Biochemist: The target is a copper-binding protein from Flavobacteriales.

Target sequence: MTTKFILPAICFLLLCSCTMKPEAINYGKAHCHFCEMTIVDQNHASFYRTKKGKQFNFDSIECMINELKSQDEKSLSVIQVAHFGTSNQFMDAKTSSYLVSSAIKSPMGENLSAFGTLAEAQKMQSENGGEIFTWQEIIEKIKN

Starting binder sequence: DEEDKEIAILYRLYRKLLRLIREFKEKGGEKNEKLLEILKEIAKIMRERLEEYRRRKLEKEKQQ

Modelled complex:
Amino acid sequence: MTTKFILPAICFLLLCSCTMKPEAINYGKAHCHFCEMTIVDQNHASFYRTKKGKQFNFDSIECMINELKSQDEKSLSVIQVAHFGTSNQFMDAKTSSYLVSSAIKSPMGENLSAFGTLAEAQKMQSENGGEIFTWQEIIEKIKN
Amino acid sequence: DEEDKEIAILYRLYRKLLRLIREFKEKGGEKNEKLLEILKEIAKIMRERLEEYRRRKLEKEKQQ
């Protein structure tokens, strides 16, 4: 009897894990949902998923922010941004630290990059110049 | 680089145009359909220019 309950519970957990994991971005073939351009830069990509499970990919953080202006963030399950400098690493957008620096070019020209901690962003700022923002501050900066 | 500066301006204008198109579509109205098609045509031209630049940058990175 216990073995029968364990098997269904394991299958259920696996299904939940599959539906909760983000889809990999097919770089070079996927298109940005906002600007329709080909997503090629792994250091500046972003995505969100709706609570219905649909994923929308972007070639830059600023493109995603522009799309989010017409979205209710409460309708989304995850909002994620690429960690600058680490291939295929995504971070929660709301808790990331952001740097705008002319020394670090981005695909859509805002030169916006994301880092896991304030300390990490401050190190990059000291090396490259620029200004650091929180998620709420960068949303306000990218009004258009 | 001079082209990089021009492209940065073009990206900003393109984003503004895309936002305008979306806002215009949401407000709707049959009278606006012709204007929407013109705006979409302009956006397509701008996108093609930006994609060309992006492809050339990738070609340079491959040669390094």

Structural biologist: All the structures and changes in binding we discuss are computed, not measured.

Biochemist: What does L18E do, in the binder's first helix?

Structural biologist: It is expected to hurt. Leu18 rests against the target's Phe34 and Cys35, whereas glutamate keeps only Phe34, and the binder's Tyr11 and Arg15 lose their hydrogen bonds to the target backbone. A charge is probably unwelcome on this hydrophobic patch. The starting design remains the incumbent.

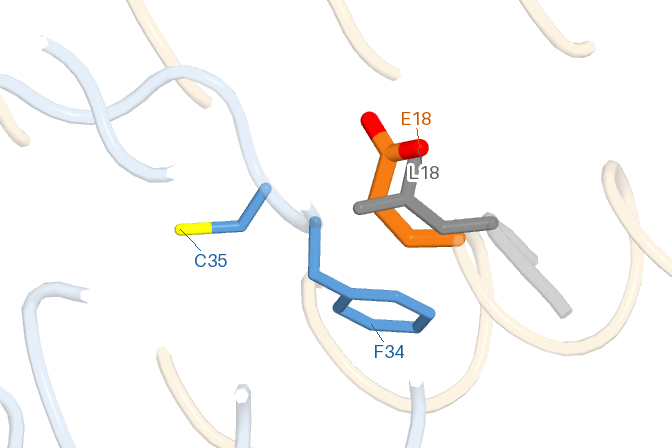
L18E beside Phe34 and Cys35, with the old side chain gray, the new one orange and target residues blue. Only one of the repeated predictions is pictured each time, with dashes for its possible hydrogen bonds; the text follows the consensus of the predictions, so the two can differ.

Biochemist: And Y11F, on the same helix?

Structural biologist: Little change is expected, so the incumbent stays. Phenylalanine keeps tyrosine's contacts with the target's Met37, Pro107 and Met108 but cannot hydrogen-bond to the Pro107 backbone. That bond seems dispensable.

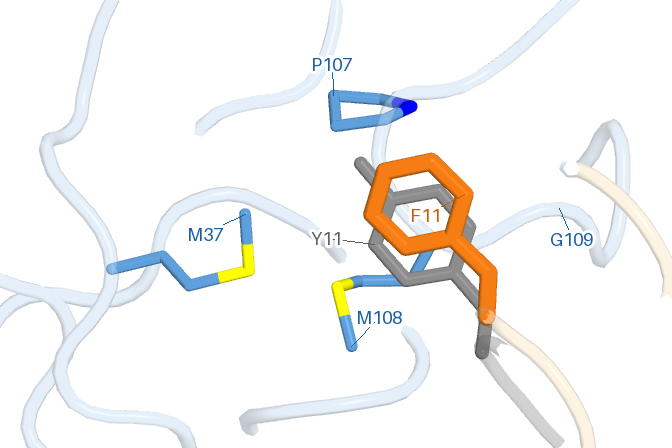
Y11F with the target's Met37, Pro107 and Met108.

Biochemist: Suppose the candidate is Y11F+R12A?

Structural biologist: Again the prediction is level, and neither substitution is kept. Phe11 meets the target's Met37 and Met108, though no longer Pro107. Arg12 only grazes the target's Glu110, so alanine has little to lose.

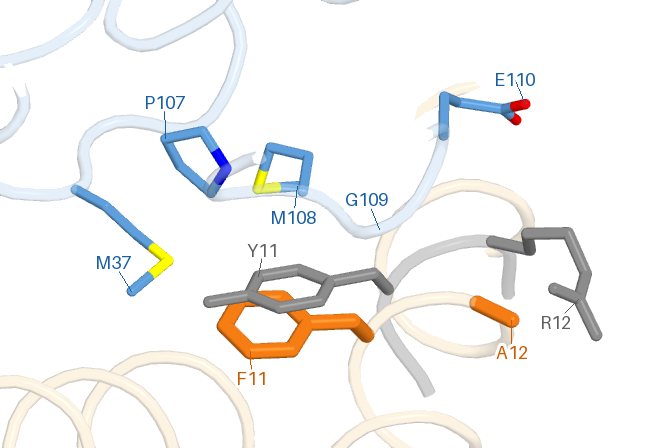
Y11F+R12A near the target's Met37, Pro107, Met108 and Glu110.

Biochemist: What about R19G, further along the first helix?

Structural biologist: It should make little difference, and it is not adopted. Arg19 lies against the target's Phe34, Asn66 and Asn144, while glycine just brushes Phe34. Arginine also brings positive charge close to the target's Lys69, so relief from repulsion may offset the lost contact.

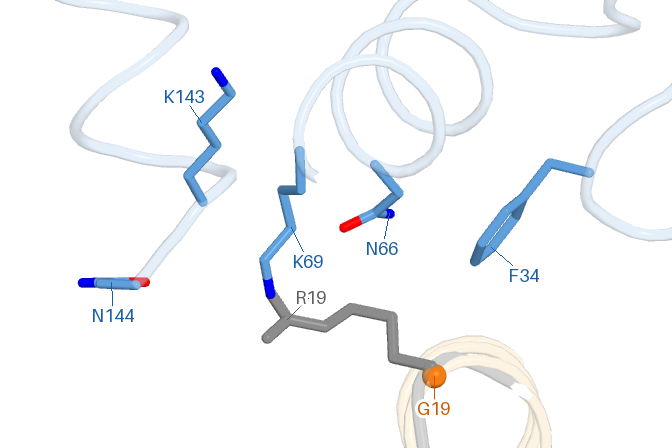
R19G with the target's Phe34, Asn66, Lys69 and Asn144.

Biochemist: How does Y14V+R47K+E51S fare, spanning both helices?

Structural biologist: This candidate is expected to hurt and is dropped. In the incumbent, Tyr14 hydrogen-bonds to the target's Cys35 backbone, Arg47 forms a salt bridge with its Glu36, and Glu51 hydrogen-bonds to its Thr38. Shorter side chains may fail to reach that loop, but the new complex is too uncertain to show contacts or single out a cause.

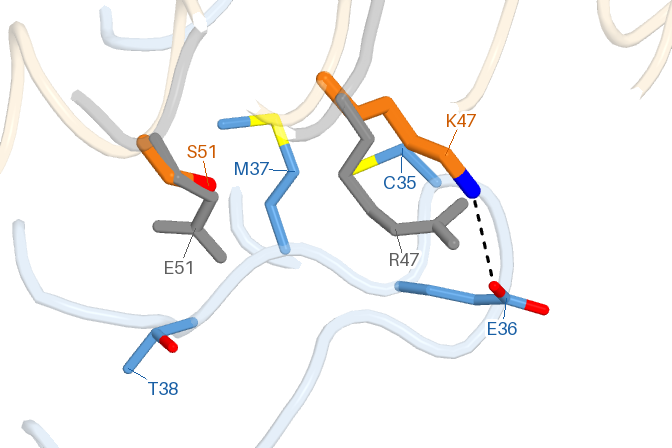
R47K+E51S, two of the substitutions, along the target's loop from Cys35 to Thr38.

Biochemist: And Y11M+R12Y+L50D?

Structural biologist: That is expected to hurt badly, so the incumbent stands. Tyr11 and the second helix's Leu50 normally flank the target's Met37, with Arg12 at the margin. Aspartate next to a methionine could be costly, though the binder cannot be placed reliably and any of the three might contribute.

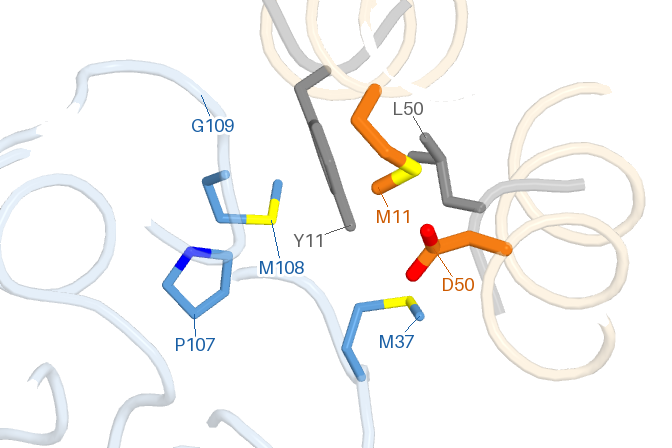
Y11M+L50D, two of the substitutions, near the target's Met37, Pro107 and Met108.

Biochemist: What comes of Y14F+M46I?

Structural biologist: The pair is expected to help and becomes the incumbent. Position 14 gives up its hydrogen bond to the target's Cys35 backbone, but phenylalanine now touches Met37 and Met108 as well as Cys35. The binder's Arg47 gains a bond to that backbone. A nonpolar ring plausibly suits these sulfur-containing side chains. Position 46, on the second helix, has no lasting target contact either way, though an indirect contribution is possible.

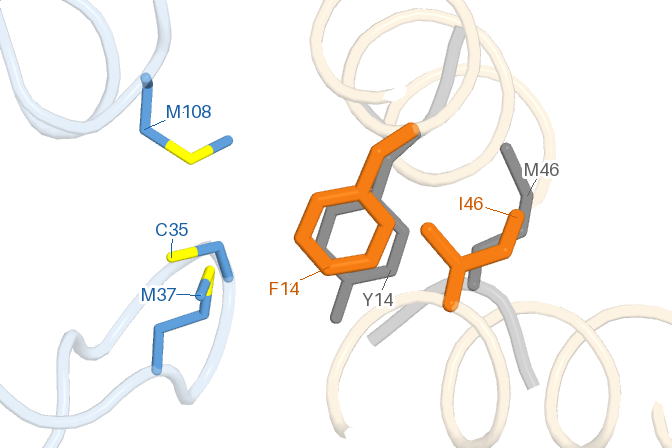
Y14F+M46I with the target's Cys35, Met37 and Met108.

Biochemist: On that background, what does Y11L do?

Structural biologist: Leucine is expected to help, and it is carried forward. Tyrosine touches the target's Pro107 and Met108 and hydrogen-bonds to the Pro107 backbone, while leucine keeps only Met108. The contacts alone don't explain the gain. Since phenylalanine was neutral earlier, a smaller nonpolar side chain may simply fit better than a ring.

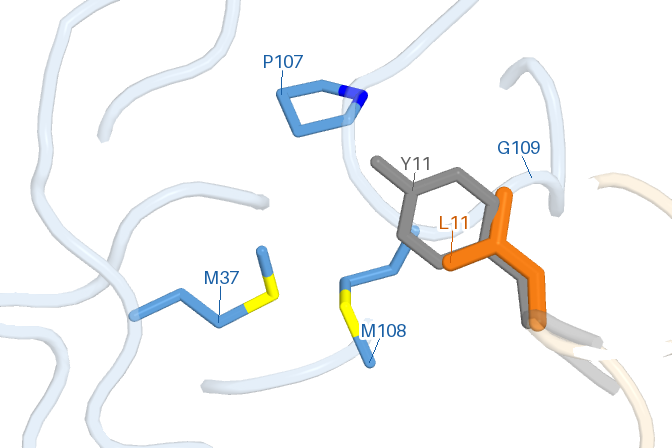
Y11L near the target's Met37, Pro107 and Met108.

Biochemist: How about R19K+R22L, both on the first helix?

Structural biologist: No real shift is expected, and the incumbent holds. Position 19 trades a hydrogen bond with the target's Asn66 for one with its Ile142 backbone. Arg22 touches the target's Phe34, pairs with Glu67 and hydrogen-bonds to Ser70, whereas leucine merely skims Phe34, Asn66 and Lys69. Those polar links may be worth little, perhaps because water competes for them.

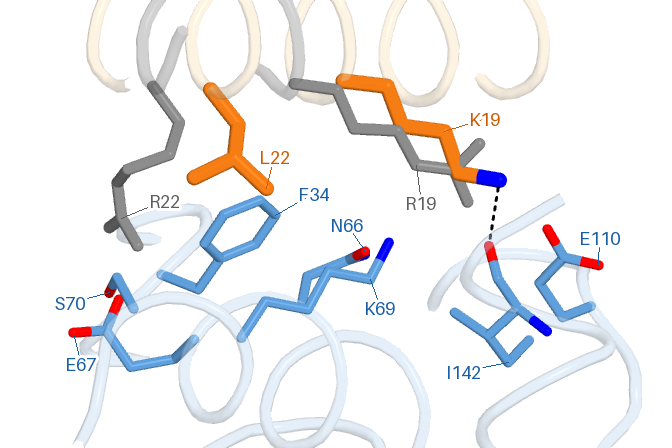
R19K+R22L among the target's Phe34, Asn66, Glu67, Lys69, Ser70 and Ile142.

Biochemist: What happens with L18R+R47S+E51F?

Structural biologist: It is expected to hurt a great deal and is discarded. Arginine puts a charge where Leu18 covers the target's Phe34 and Cys35. Serine cannot reproduce Arg47's salt bridge to the target's Glu36, nor phenylalanine Glu51's hydrogen bonds to Thr38. Each is a plausible liability, but no dependable binding arrangement emerges to tell them apart.

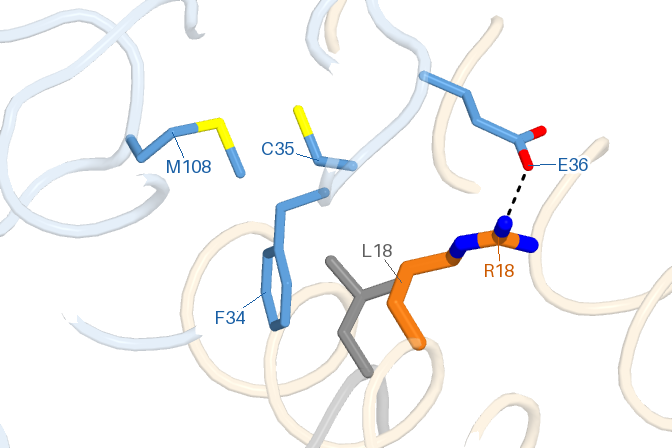
L18R, one of the substitutions, near the target's Phe34, Cys35 and Met108.

Biochemist: And R22A+E26L+K34E?

Structural biologist: Together they are expected to help, giving a new incumbent. Ala22 still touches the target's Phe34 while shedding arginine's links to Glu67 and Ser70. Leu26 settles against that serine, which glutamate only grazed. The binder's position 34, on the second helix, stays clear of the target. Nonpolar contact may suit this edge, although no one substitution can take the credit.

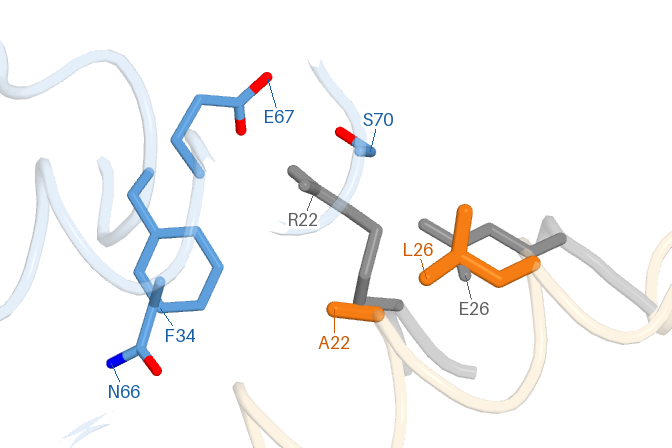
R22A+E26L, two of the substitutions, with the target's Phe34, Glu67 and Ser70.

Biochemist: What does I9K+A43K do, with one lysine on each helix?

Structural biologist: The expected effect is negligible, so neither is retained. Position 9 stays off the interface. Unlike alanine, Lys43 reaches the target's Glu36 and forms a salt bridge, but the binder's Arg47 loses its hydrogen bond to the target's Cys35 backbone. The two effects may cancel.

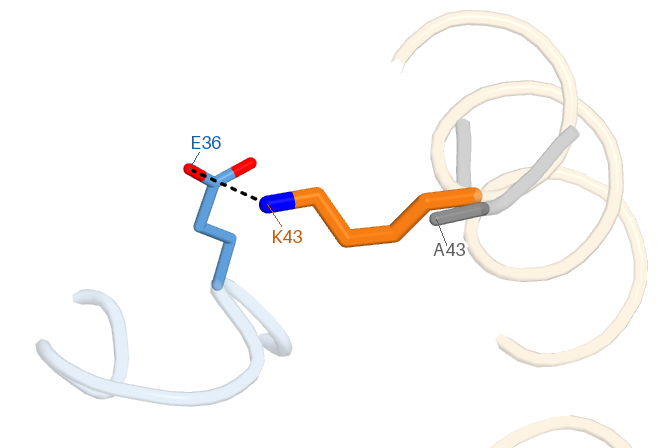
A43K, one of the substitutions, beside the target's Glu36.

Biochemist: And E59L, near the end of the second helix?

Structural biologist: Predicted binding is essentially unchanged, as neither residue engages the target. Glu59 stays.

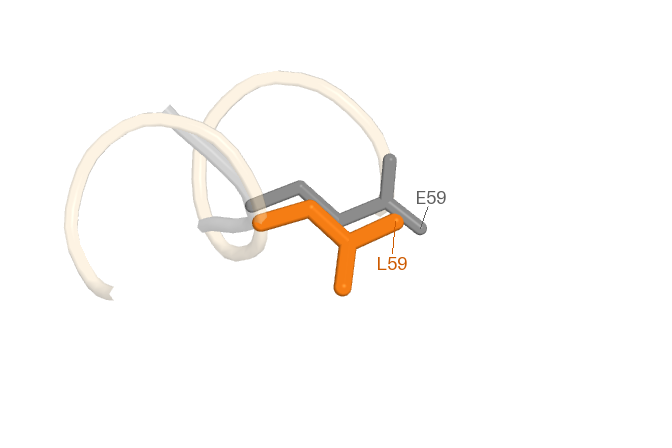
E59L, with no target residue close enough to draw.

Biochemist: What about K62A?

Structural biologist: That is expected to neither help nor hurt. This end of the binder makes no consistent target contact with lysine or alanine, and the incumbent keeps Lys62.

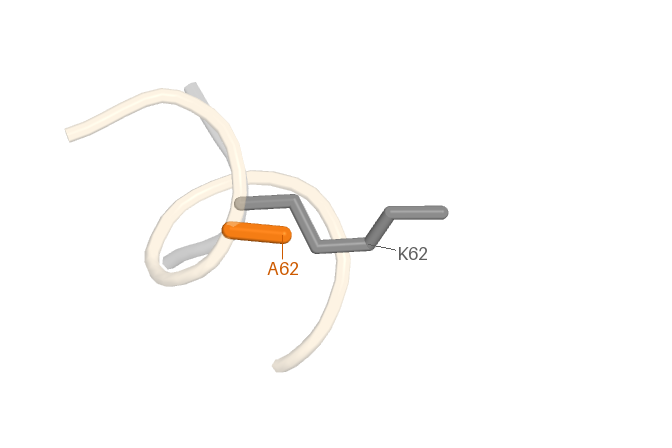
K62A, with no target residue nearby to show.

Biochemist: Does I42M, earlier in that helix, change anything?

Structural biologist: Hardly anything is expected to change. One hydrophobic residue replaces another outside the interface, and Ile42 is kept.

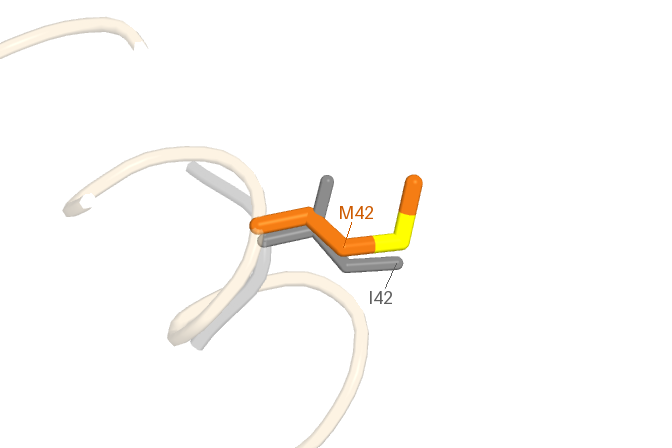
I42M, with no target residue within drawing range.

Biochemist: How does L11Y+A22R+E51Q compare?

Structural biologist: It is expected to hurt severely and is rejected. Tyr11 regains its hydrogen bond to the target's Pro107, and Arg22 its links to Glu67 and Ser70. Gln51 still hydrogen-bonds to the target's Thr38 side chain but loses the backbone bond, and the binder's Arg19 loses a salt bridge with the target's Glu110. Glutamate may be the better partner for a backbone NH, but the other two substitutions reverse parts of earlier gains, so E51Q cannot be blamed alone.

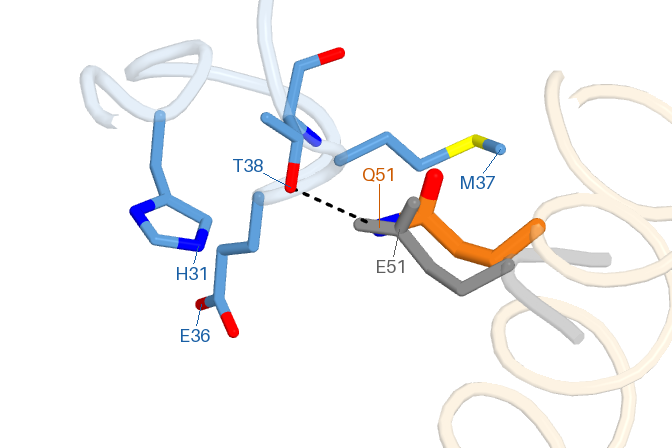
E51Q, one of the substitutions, near the target's Met37 and Thr38.

Biochemist: And A43K+E52D+K60R, all on the second helix?

Structural biologist: The prediction is about even, leaving the incumbent in place. Lys43 again pairs with the target's Glu36 as the binder's Arg47 loses its bond to the target's Cys35. Positions 52 and 60 are uninvolved before and after.

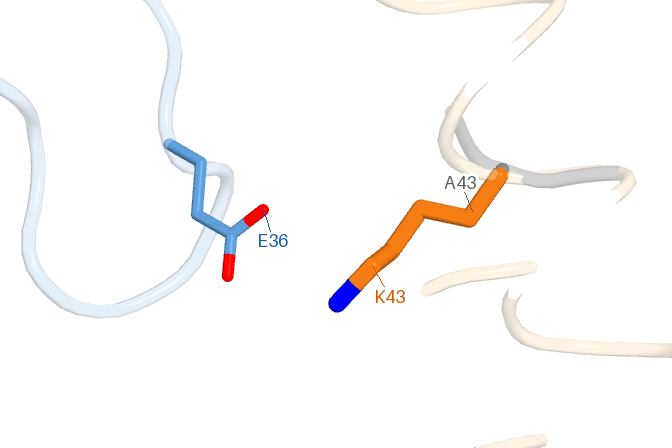
A43K from this candidate, next to the target's Glu36.

Biochemist: What of L11I+R15W+E23Q, on the first helix?

Structural biologist: We expect it to hurt, so it is set aside. Ile11 touches the target's Met108 as leucine does, and Gln23 loses a faint contact with its Lys69. Trp15 keeps arginine's hydrogen bond to the Met108 backbone and spreads onto the target's Phe34, Glu62, Cys63 and Asn66. However, the salt bridge to Glu110 goes, and the binder's Ala22 leaves Phe34. Bulk may be a poor exchange for charge here, though R15W is not isolated.

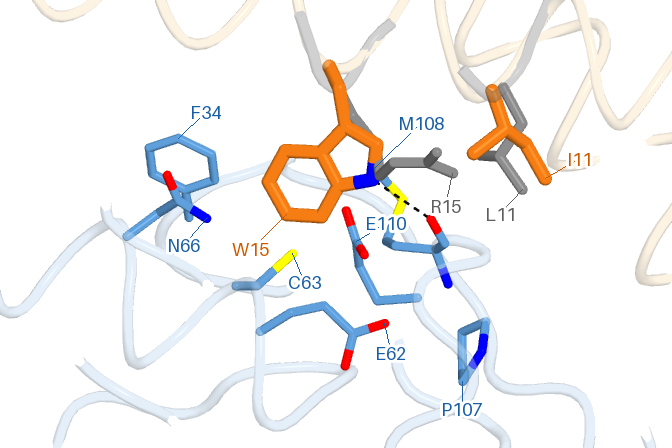
R15W+L11I, two of the substitutions, with the target's Phe34, Glu62, Met108 and Glu110.

Biochemist: And A43K+K62A?

Structural biologist: No appreciable change is expected, and the incumbent remains. Position 62 is still away from the target. Lys43 bridges to the target's Glu36, while the binder's Arg47 loses both that salt bridge and its bond to the target's Cys35. The lysine appears to compete with the arginine.

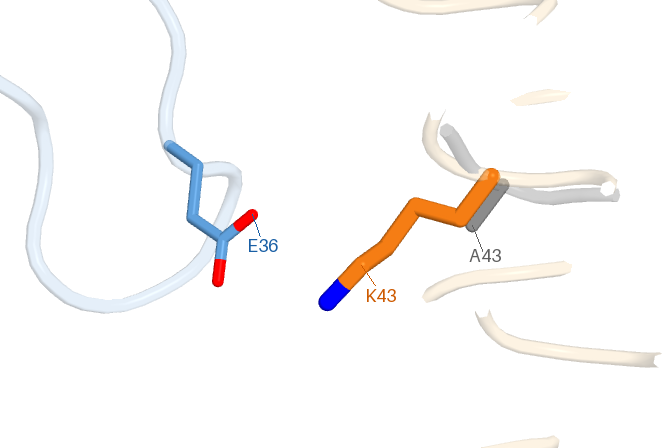
A43K, one of this pair, with the target's Glu36.

Biochemist: Which design comes out best overall?

Structural biologist: The one carrying Y11L+Y14F+R22A+E26L+K34E+M46I. It is predicted to bind far better than the start, with a confidently modelled interface.

Final binder sequence: DEEDKEIAILLRLFRKLLRLIAEFKLKGGEKNEELLEILKEIAKIIRERLEEYRRRKLEKEKQQ

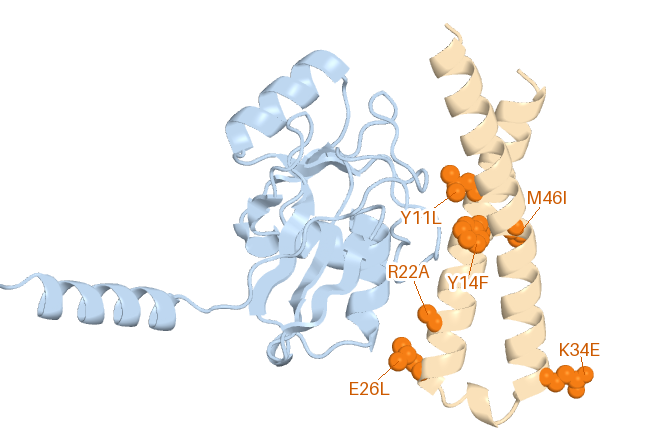
The final complex, with the target pale blue, the binder pale orange and side chains that differ from the start as orange spheres.

Biochemist: So what does this target want from a binder?

Structural biologist: The predictions favor a nonpolar face over the target's Phe34, Cys35, Met37 and Met108. The binder supplies it through leucine at 11, phenylalanine at 14 and leucines at 18 and 50, with Ala22 and Leu26 extending it toward the target's Ser70. Of these, only positions 11 and 18 have evidence from single substitutions.

Around that face, the favored design has charged side chains that also hydrogen-bond to the target backbone. Arg15 holds the target's Met108 backbone and Glu110, Arg47 its Cys35 backbone and Glu36, and Glu51 its Thr38. Every candidate altering one of these three is expected to hurt, though always alongside other substitutions. Arg54, never varied, touches the target's Met37 and bonds to its Pro107 backbone, while the binder's position 19 seems tolerant.

The predictions argue against charge at 18, probably also at 50, and against returning to tyrosine at 11. They show no benefit from a second positive partner for the target's Glu36, or from lone substitutions at the binder's outlying positions 42, 59 and 62.